Substitutions in a minibinder against HesB

The target is the Fe-S cluster assembly protein HesB from Actinomadura, possibly a single domain of it.

Target sequence: MLTLTDDAVTAISAMIAKPELPPRSGLRIAPREDDPESFFLILTSDPAPDDHVIDENGARIFLEPRAAKALADKSLHVRADGGGAIAFTLT

Starting minibinder sequence: MLEEILEEFRKEAEKVVVEKLENGNYLIIVIYREGNKIRNKTYYYVPKEGELIYLFDFSVEVAQ

Predicted starting complex, target first:
Amino acid sequence: MLTLTDDAVTAISAMIAKPELPPRSGLRIAPREDDPESFFLILTSDPAPDDHVIDENGARIFLEPRAAKALADKSLHVRADGGGAIAFTLT
Amino acid sequence: MLEEILEEFRKEAEKVVVEKLENGNYLIIVIYREGNKIRNKTYYYVPKEGELIYLFDFSVEVAQ
């Protein structure tokens, strides 16, 4: 099962806590059609019915079923990107 | 006005995802390749006010 680092939990929980977002928003991970070894990470309040859900300390992830399988032994990491932005990696 | 906003985003973006929210506002997610990274910018659009609010961005690093 995909694991979240502490930094990823902190970053995602802060993003989905924004008052403009619906209360059940999360970060959806789904494979790219043109390269299934790569993934989109998209904020949404409307996950697919068969998405897998990880909810860890206010960080909510929706995993498309093929992504859930492909990422079962991976971790979602976060680091600061220059200029104050953040960068996600799956390793 | 939404259509014009989307037209401008689509000129540069690999993908534009639009989600209409129950309150009548929109999430607009703009995804584009930036070197070896995929950048993701999220906006909140309020059509009643014509207001586009930048919420955040992040990148996703392509492995190696």

All structures and binding effects here are computational predictions, not experimental measurements.

The predicted grip of the F58L design on the target tightens. Binder Phe58 packs against a hydrophobic patch formed by target Met15, Leu27, Leu41, Ile86 and Phe88. Leucine keeps all of these but Leu27, which suggests that a smaller, flexible side chain fits more comfortably. This design becomes the parent sequence.

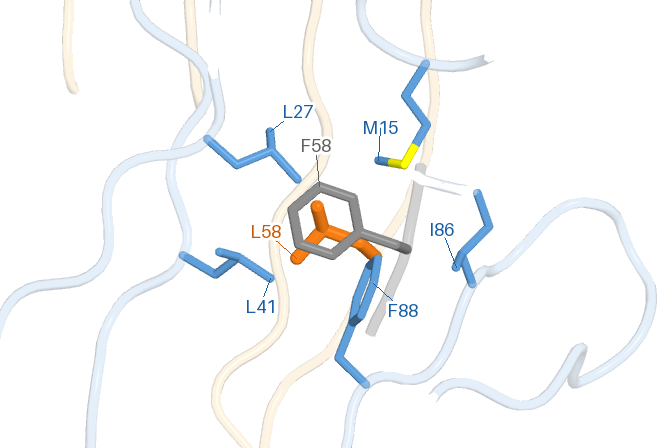
F58L beside target Met15, Leu27, Leu41, Ile86 and Phe88, with the old side chain gray, the new one orange and target residues blue. Throughout, dashed lines are the polar contacts of just the one model drawn; the discussion ignores those that don't recur across predictions.

By the model's reckoning, R33K+V62E is a weaker binder than the parent sequence. Binder Val62 packs against target Phe39 and Leu90, whereas glutamate only grazes them and brings its negative charge near target Glu37. Lys33 loses the arginine's packing on target Arg32 while keeping the like-charge pairing. Either substitution could be responsible.

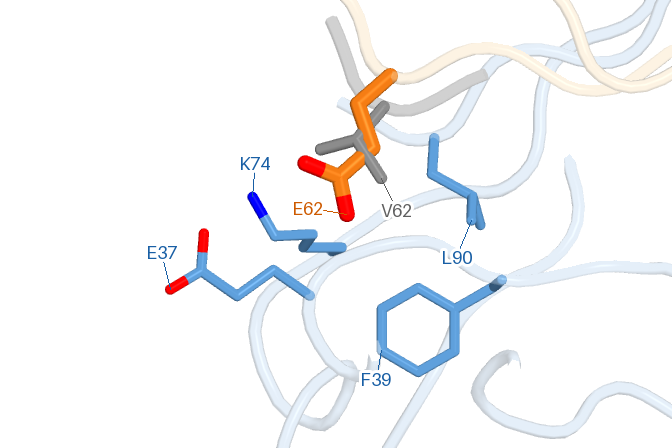
V62E with target Glu37, Phe39, Lys74 and Leu90.

If we introduce D57F+L58Y, what we see is looser predicted binding. Binder Tyr58 keeps the leucine's hydrophobic partners and adds a hydrogen bond to the backbone of target Leu41. Phe57 still rests on target Ala85 but loses the backbone hydrogen bond to Ile86, so poorer strand pairing may outweigh the gain.

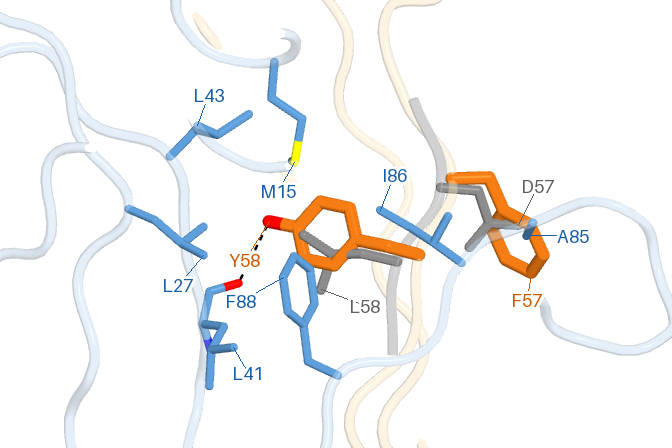
D57F+L58Y with target Met15, Leu41, Ala85, Ile86 and Phe88.

Computed affinity after I38K stands below that of the parent sequence. Binder Ile38 lies against target Ser38, Phe39 and Phe40, while lysine finds no lasting partner. A compact nonpolar side chain probably suits this aromatic surface better than a long, charged one.

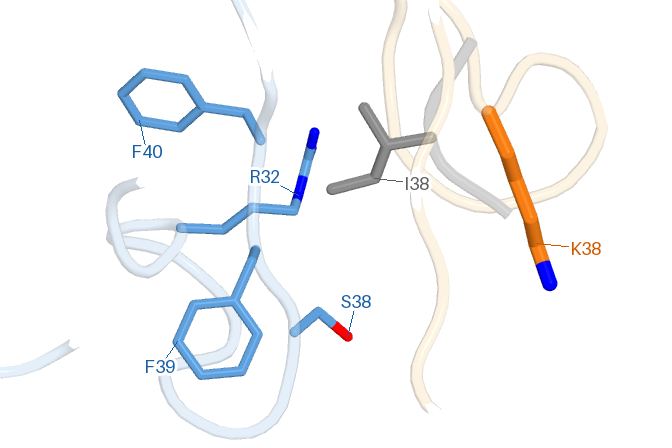
I38K with target Arg32, Ser38, Phe39 and Phe40.

Introduced into the binder, R39I+F56Y+S59M compromises the predicted affinity. Binder Tyr56 hydrogen-bonds to the backbone of target Met15 and reaches Lys18 and Ile86, but gives up the phenylalanine's contact with Leu43. Met59 adds packing on target Ala87, and Ile39 loses the arginine's faint contact with target Ala85. These mixed changes identify no single cause.

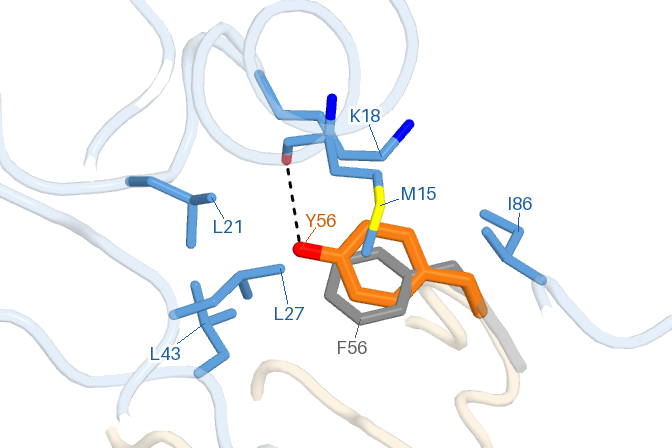
F56Y with target Met15, Lys18, Leu43 and Ile86.

Taken together, E14Y+V60G+V62W appears to disfavor binding in the model. Binder Trp62 spreads over a broad surface that includes target Phe39, Leu41, Phe88 and Leu90. However, Gly60 trades the valine's packing on target Leu41, Phe88 and Leu90 for a backbone hydrogen bond, and Tyr14 breaks the salt bridge to target Arg32. The tryptophan apparently cannot make up for these losses, and glycine also tends to destabilize strands.

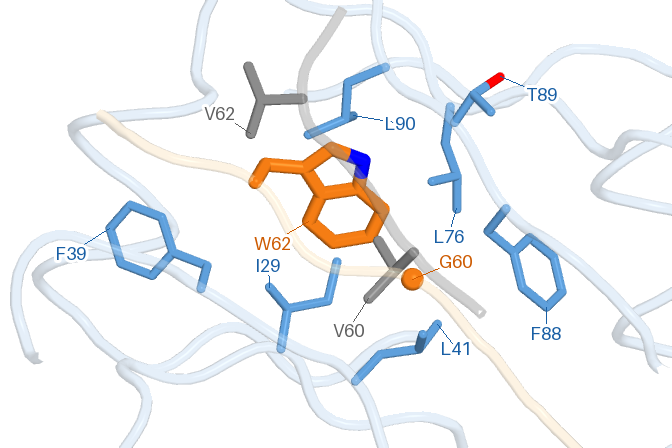
V60G+V62W with target Phe39, Leu41, Phe88 and Leu90.

The modelled grip of L21M+L55I loosens sharply. Binder position 21 still touches target Pro22, and position 55 still touches target Lys18. The contacts do not explain so large a drop.

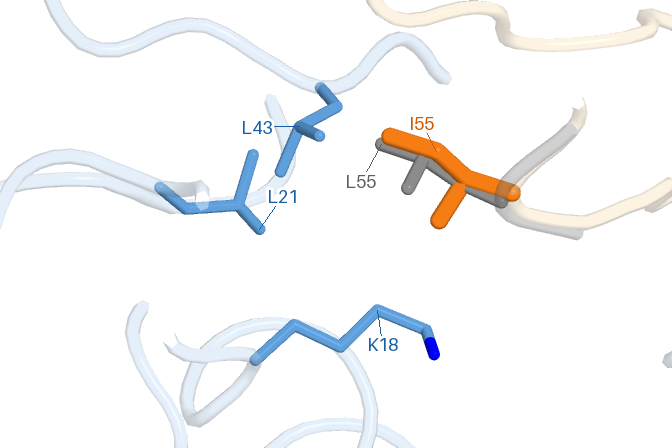
L55I with target Lys18, Leu21 and Leu43.

The model rates V62A a weaker binder than the parent sequence. Alanine is too short to reproduce the packing of binder Val62 on target Phe39 and Leu90, and only brushes Glu37 and Leu90. Because this substitution comes alone, it supports a need for some hydrophobic bulk here.

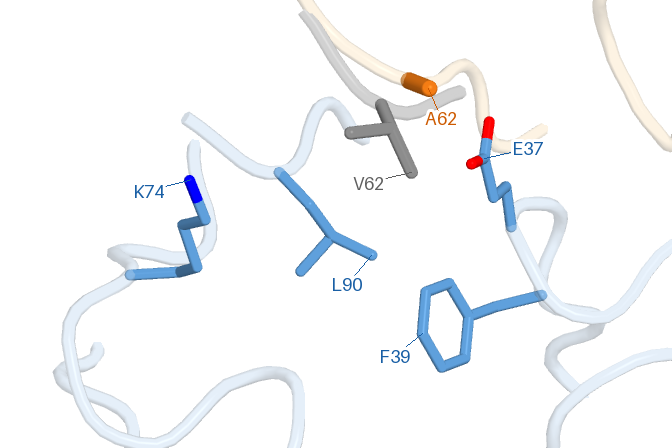
V62A with target Glu37, Phe39 and Leu90.

If we introduce D57W, we see looser binding in the prediction. Like the binder's aspartate, tryptophan packs on target Ala85 and keeps the backbone hydrogen bond to Ile86. Its ring gains no new partner, and neighboring binder Leu58 loses target Met15, hinting that the bulk disturbs the local fit.

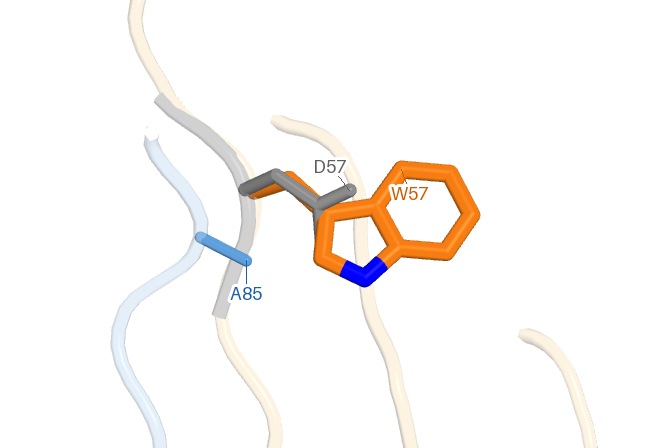
D57W with target Ala85.

Predicted affinity after E19L+Y44F falls far below that of the parent sequence. Binder Glu19 hydrogen-bonds to target Thr44 and Ser45, including the serine's backbone, whereas leucine can only pack against Thr44. Binder Phe44 retains the tyrosine's packing on target Glu20. The lost hydrogen bonds are a plausible cause, although the missing tyrosine hydroxyl may matter too.

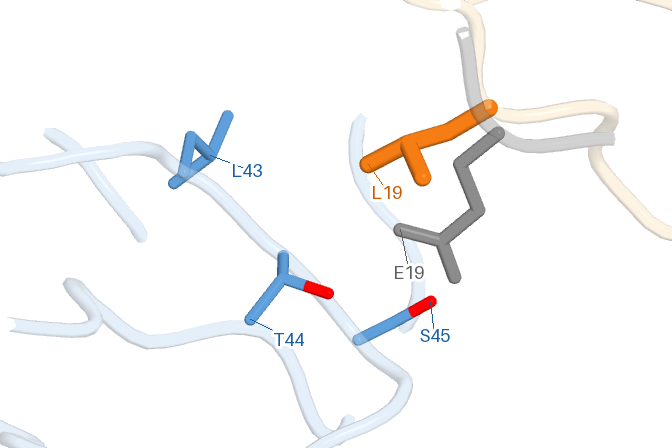
E19L with target Leu43, Thr44 and Ser45.

Introduced into the binder, E14A+L55M+L58F gives a severely compromised computed affinity. Binder Ala14 forfeits the salt bridge to target Arg32, while Met55 keeps target Lys18 and adds Leu21. Phe58 reverses the first design's favorable substitution, and the backbone bond from binder Asp57 to target Ile86 disappears. Several costs probably add up.

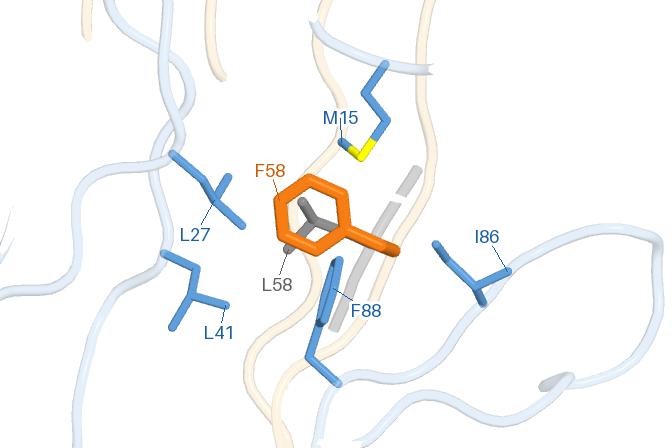
L58F with target Met15, Leu27, Leu41, Ile86 and Phe88.

Taken on its own, A63N appears binding-neutral in the model. The binder residue's packing shifts from target Thr91 to Thr89, while its backbone hydrogen bond to Leu90 persists. The side chain seems to matter little at this end of the chain, and the parent sequence keeps alanine.

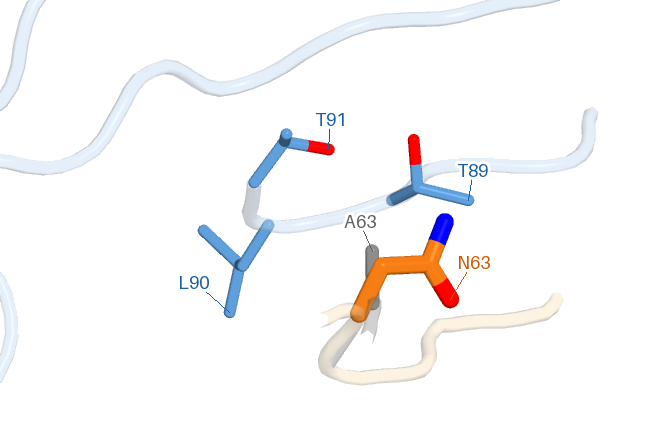
A63N with target Thr89, Leu90 and Thr91.

The computed grip of K37R+N40H on the target tightens. Binder Lys37 has no stable partner, but arginine hydrogen-bonds to the backbone of target Phe88, despite lying near the like charge of Arg79. Binder His40 preserves the asparagine's hydrogen bond to the backbone of target Leu41 and adds packing on Phe40 and Leu41. Either gain could explain the result, and both substitutions join the parent sequence.

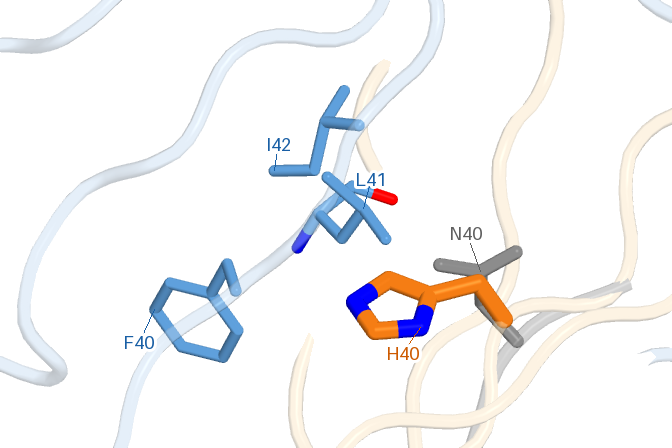
N40H with target Phe40, Leu41 and Ile42.

By the model's reckoning, Y44R binds more weakly than the updated parent sequence. Binder Tyr44 packs against target Glu20. Arginine might seem a natural partner for that acid, yet it forms no salt bridge and hardly makes contact. Binder Leu55 also loses target Lys18, suggesting that the tyrosine helps organize this edge of the interface.

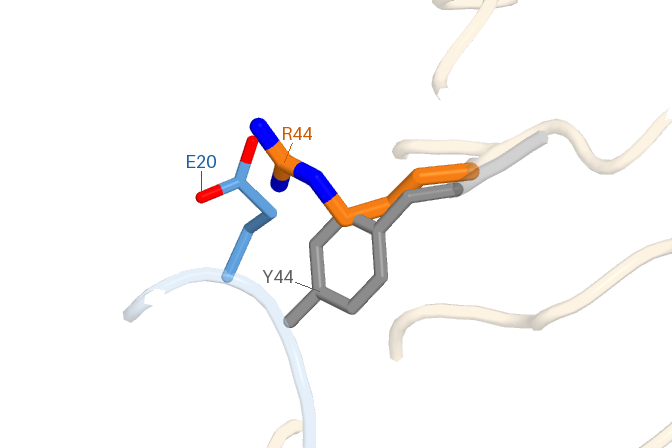
Y44R with target Glu20.

If we introduce R37L+H40L+L58W, predicted binding becomes much looser. The binder's new leucines cannot make the side-chain hydrogen bonds that Arg37 and His40 form with the target backbone, and they only skim the surface. Trp58 exchanges target Ile86 for Ile42, and binder Glu14 loses its salt bridge to target Arg32. Lost polar anchors and crowding may both contribute.

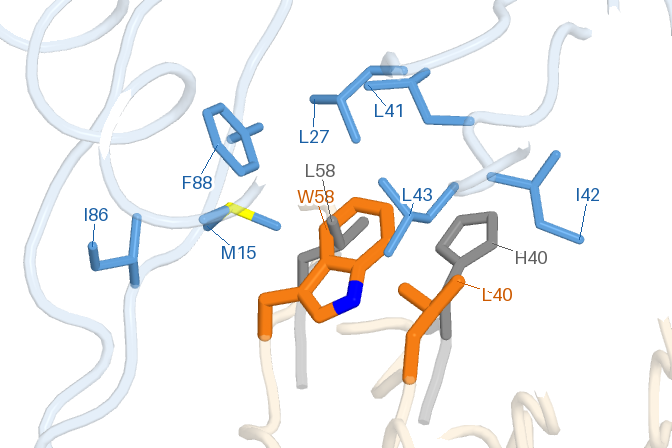
H40L+L58W with target Met15, Leu27, Leu41, Ile42, Ile86 and Phe88.

Modelled affinity after I38F+Y44W stands far below that of the parent sequence. Binder Phe38 packs on target Arg32, abandoning the isoleucine's contacts with Ser38, Phe39 and Phe40. Trp44 keeps target Glu20 and adds Leu21. Leaving the aromatic surface, as Lys38 also does, is a likely cost, though the pair cannot be separated.

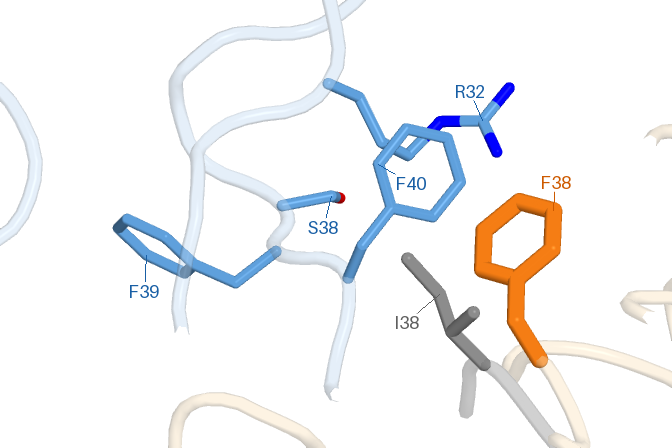
I38F with target Arg32, Ser38, Phe39 and Phe40.

Introduced into the binder, L27I+I29A+D57E improves the predicted affinity. Binder Ile27 keeps target Leu43 and swaps Thr44 for the more hydrophobic Leu21. Ala29 largely withdraws from target Ile42, while Glu57 preserves the aspartate's contacts with target Ala85 and Ile86. Better nonpolar matching or relief of crowding might help, but the contacts do not settle it. All three substitutions enter the parent sequence.

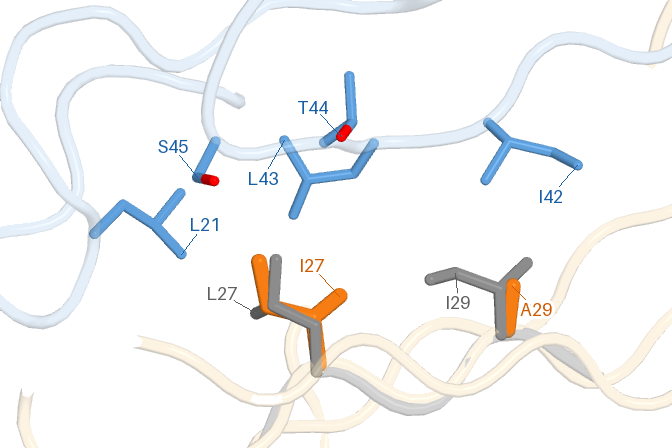
L27I+I29A with target Leu21, Ile42, Leu43 and Thr44.

Taken on its own, I27E appears to strongly disfavor binding in the model. Binder Ile27 sits against target Leu21 and Leu43, where a carboxylate would probably be costly to bury. The model cannot place this design reliably on the target, so its contacts are unknown and the explanation is tentative.

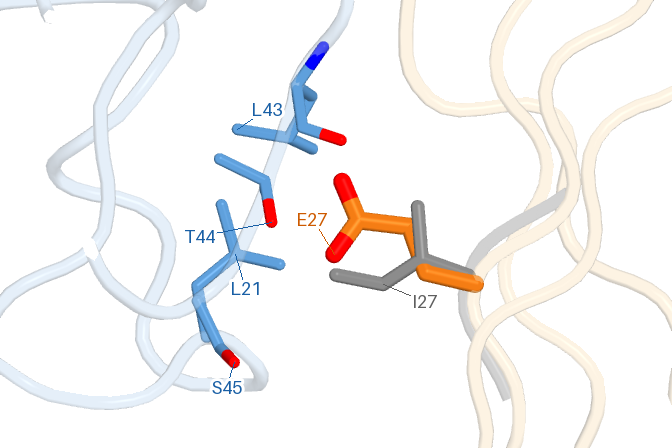
I27E laid onto the parent sequence's pose, with target Leu21, Leu43, Thr44 and Ser45.

The best design overall carries L27I+I29A+K37R+N40H+D57E+F58L. Its interface is modelled with confidence, and it is predicted to bind far better than the starting minibinder.

Final sequence: MLEEILEEFRKEAEKVVVEKLENGNYIIAVIYREGNRIRHKTYYYVPKEGELIYLFELSVEVAQ

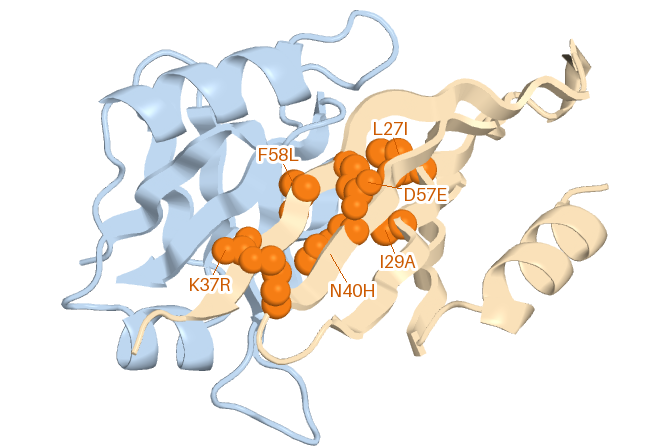
The final complex, with the target pale blue, the binder pale orange and side chains that differ from the start as orange spheres.

Against this target, the predictions favor a binder whose residues 57 to 63 pair backbone to backbone with the target strand at Ile86, Phe88 and Leu90. Moderate hydrophobic side chains fill the adjoining surface: Leu58 against target Met15, Leu27, Leu41 and Phe88, Val60 against target Leu41, Phe88 and Leu90, and Val62 against target Phe39 and Leu90. Binder Ile38 covers target Phe39 and Phe40, while binder Ile27 and Phe56 meet target Leu43.

Around this core, the favored designs keep polar anchors: binder Glu14 to target Arg32, binder Glu19 to target Thr44 and Ser45, binder Arg37 and His40 to the target backbone, and binder Tyr44 against target Glu20. Evidence for most of these comes from combined substitutions, so their individual weights are uncertain.

The predictions argue against charges at binder positions 27 and 38, aromatic rings at 57 and 58, alanine at 62 and arginine at 44. They favor a close fit with intact hydrogen bonds over added bulk.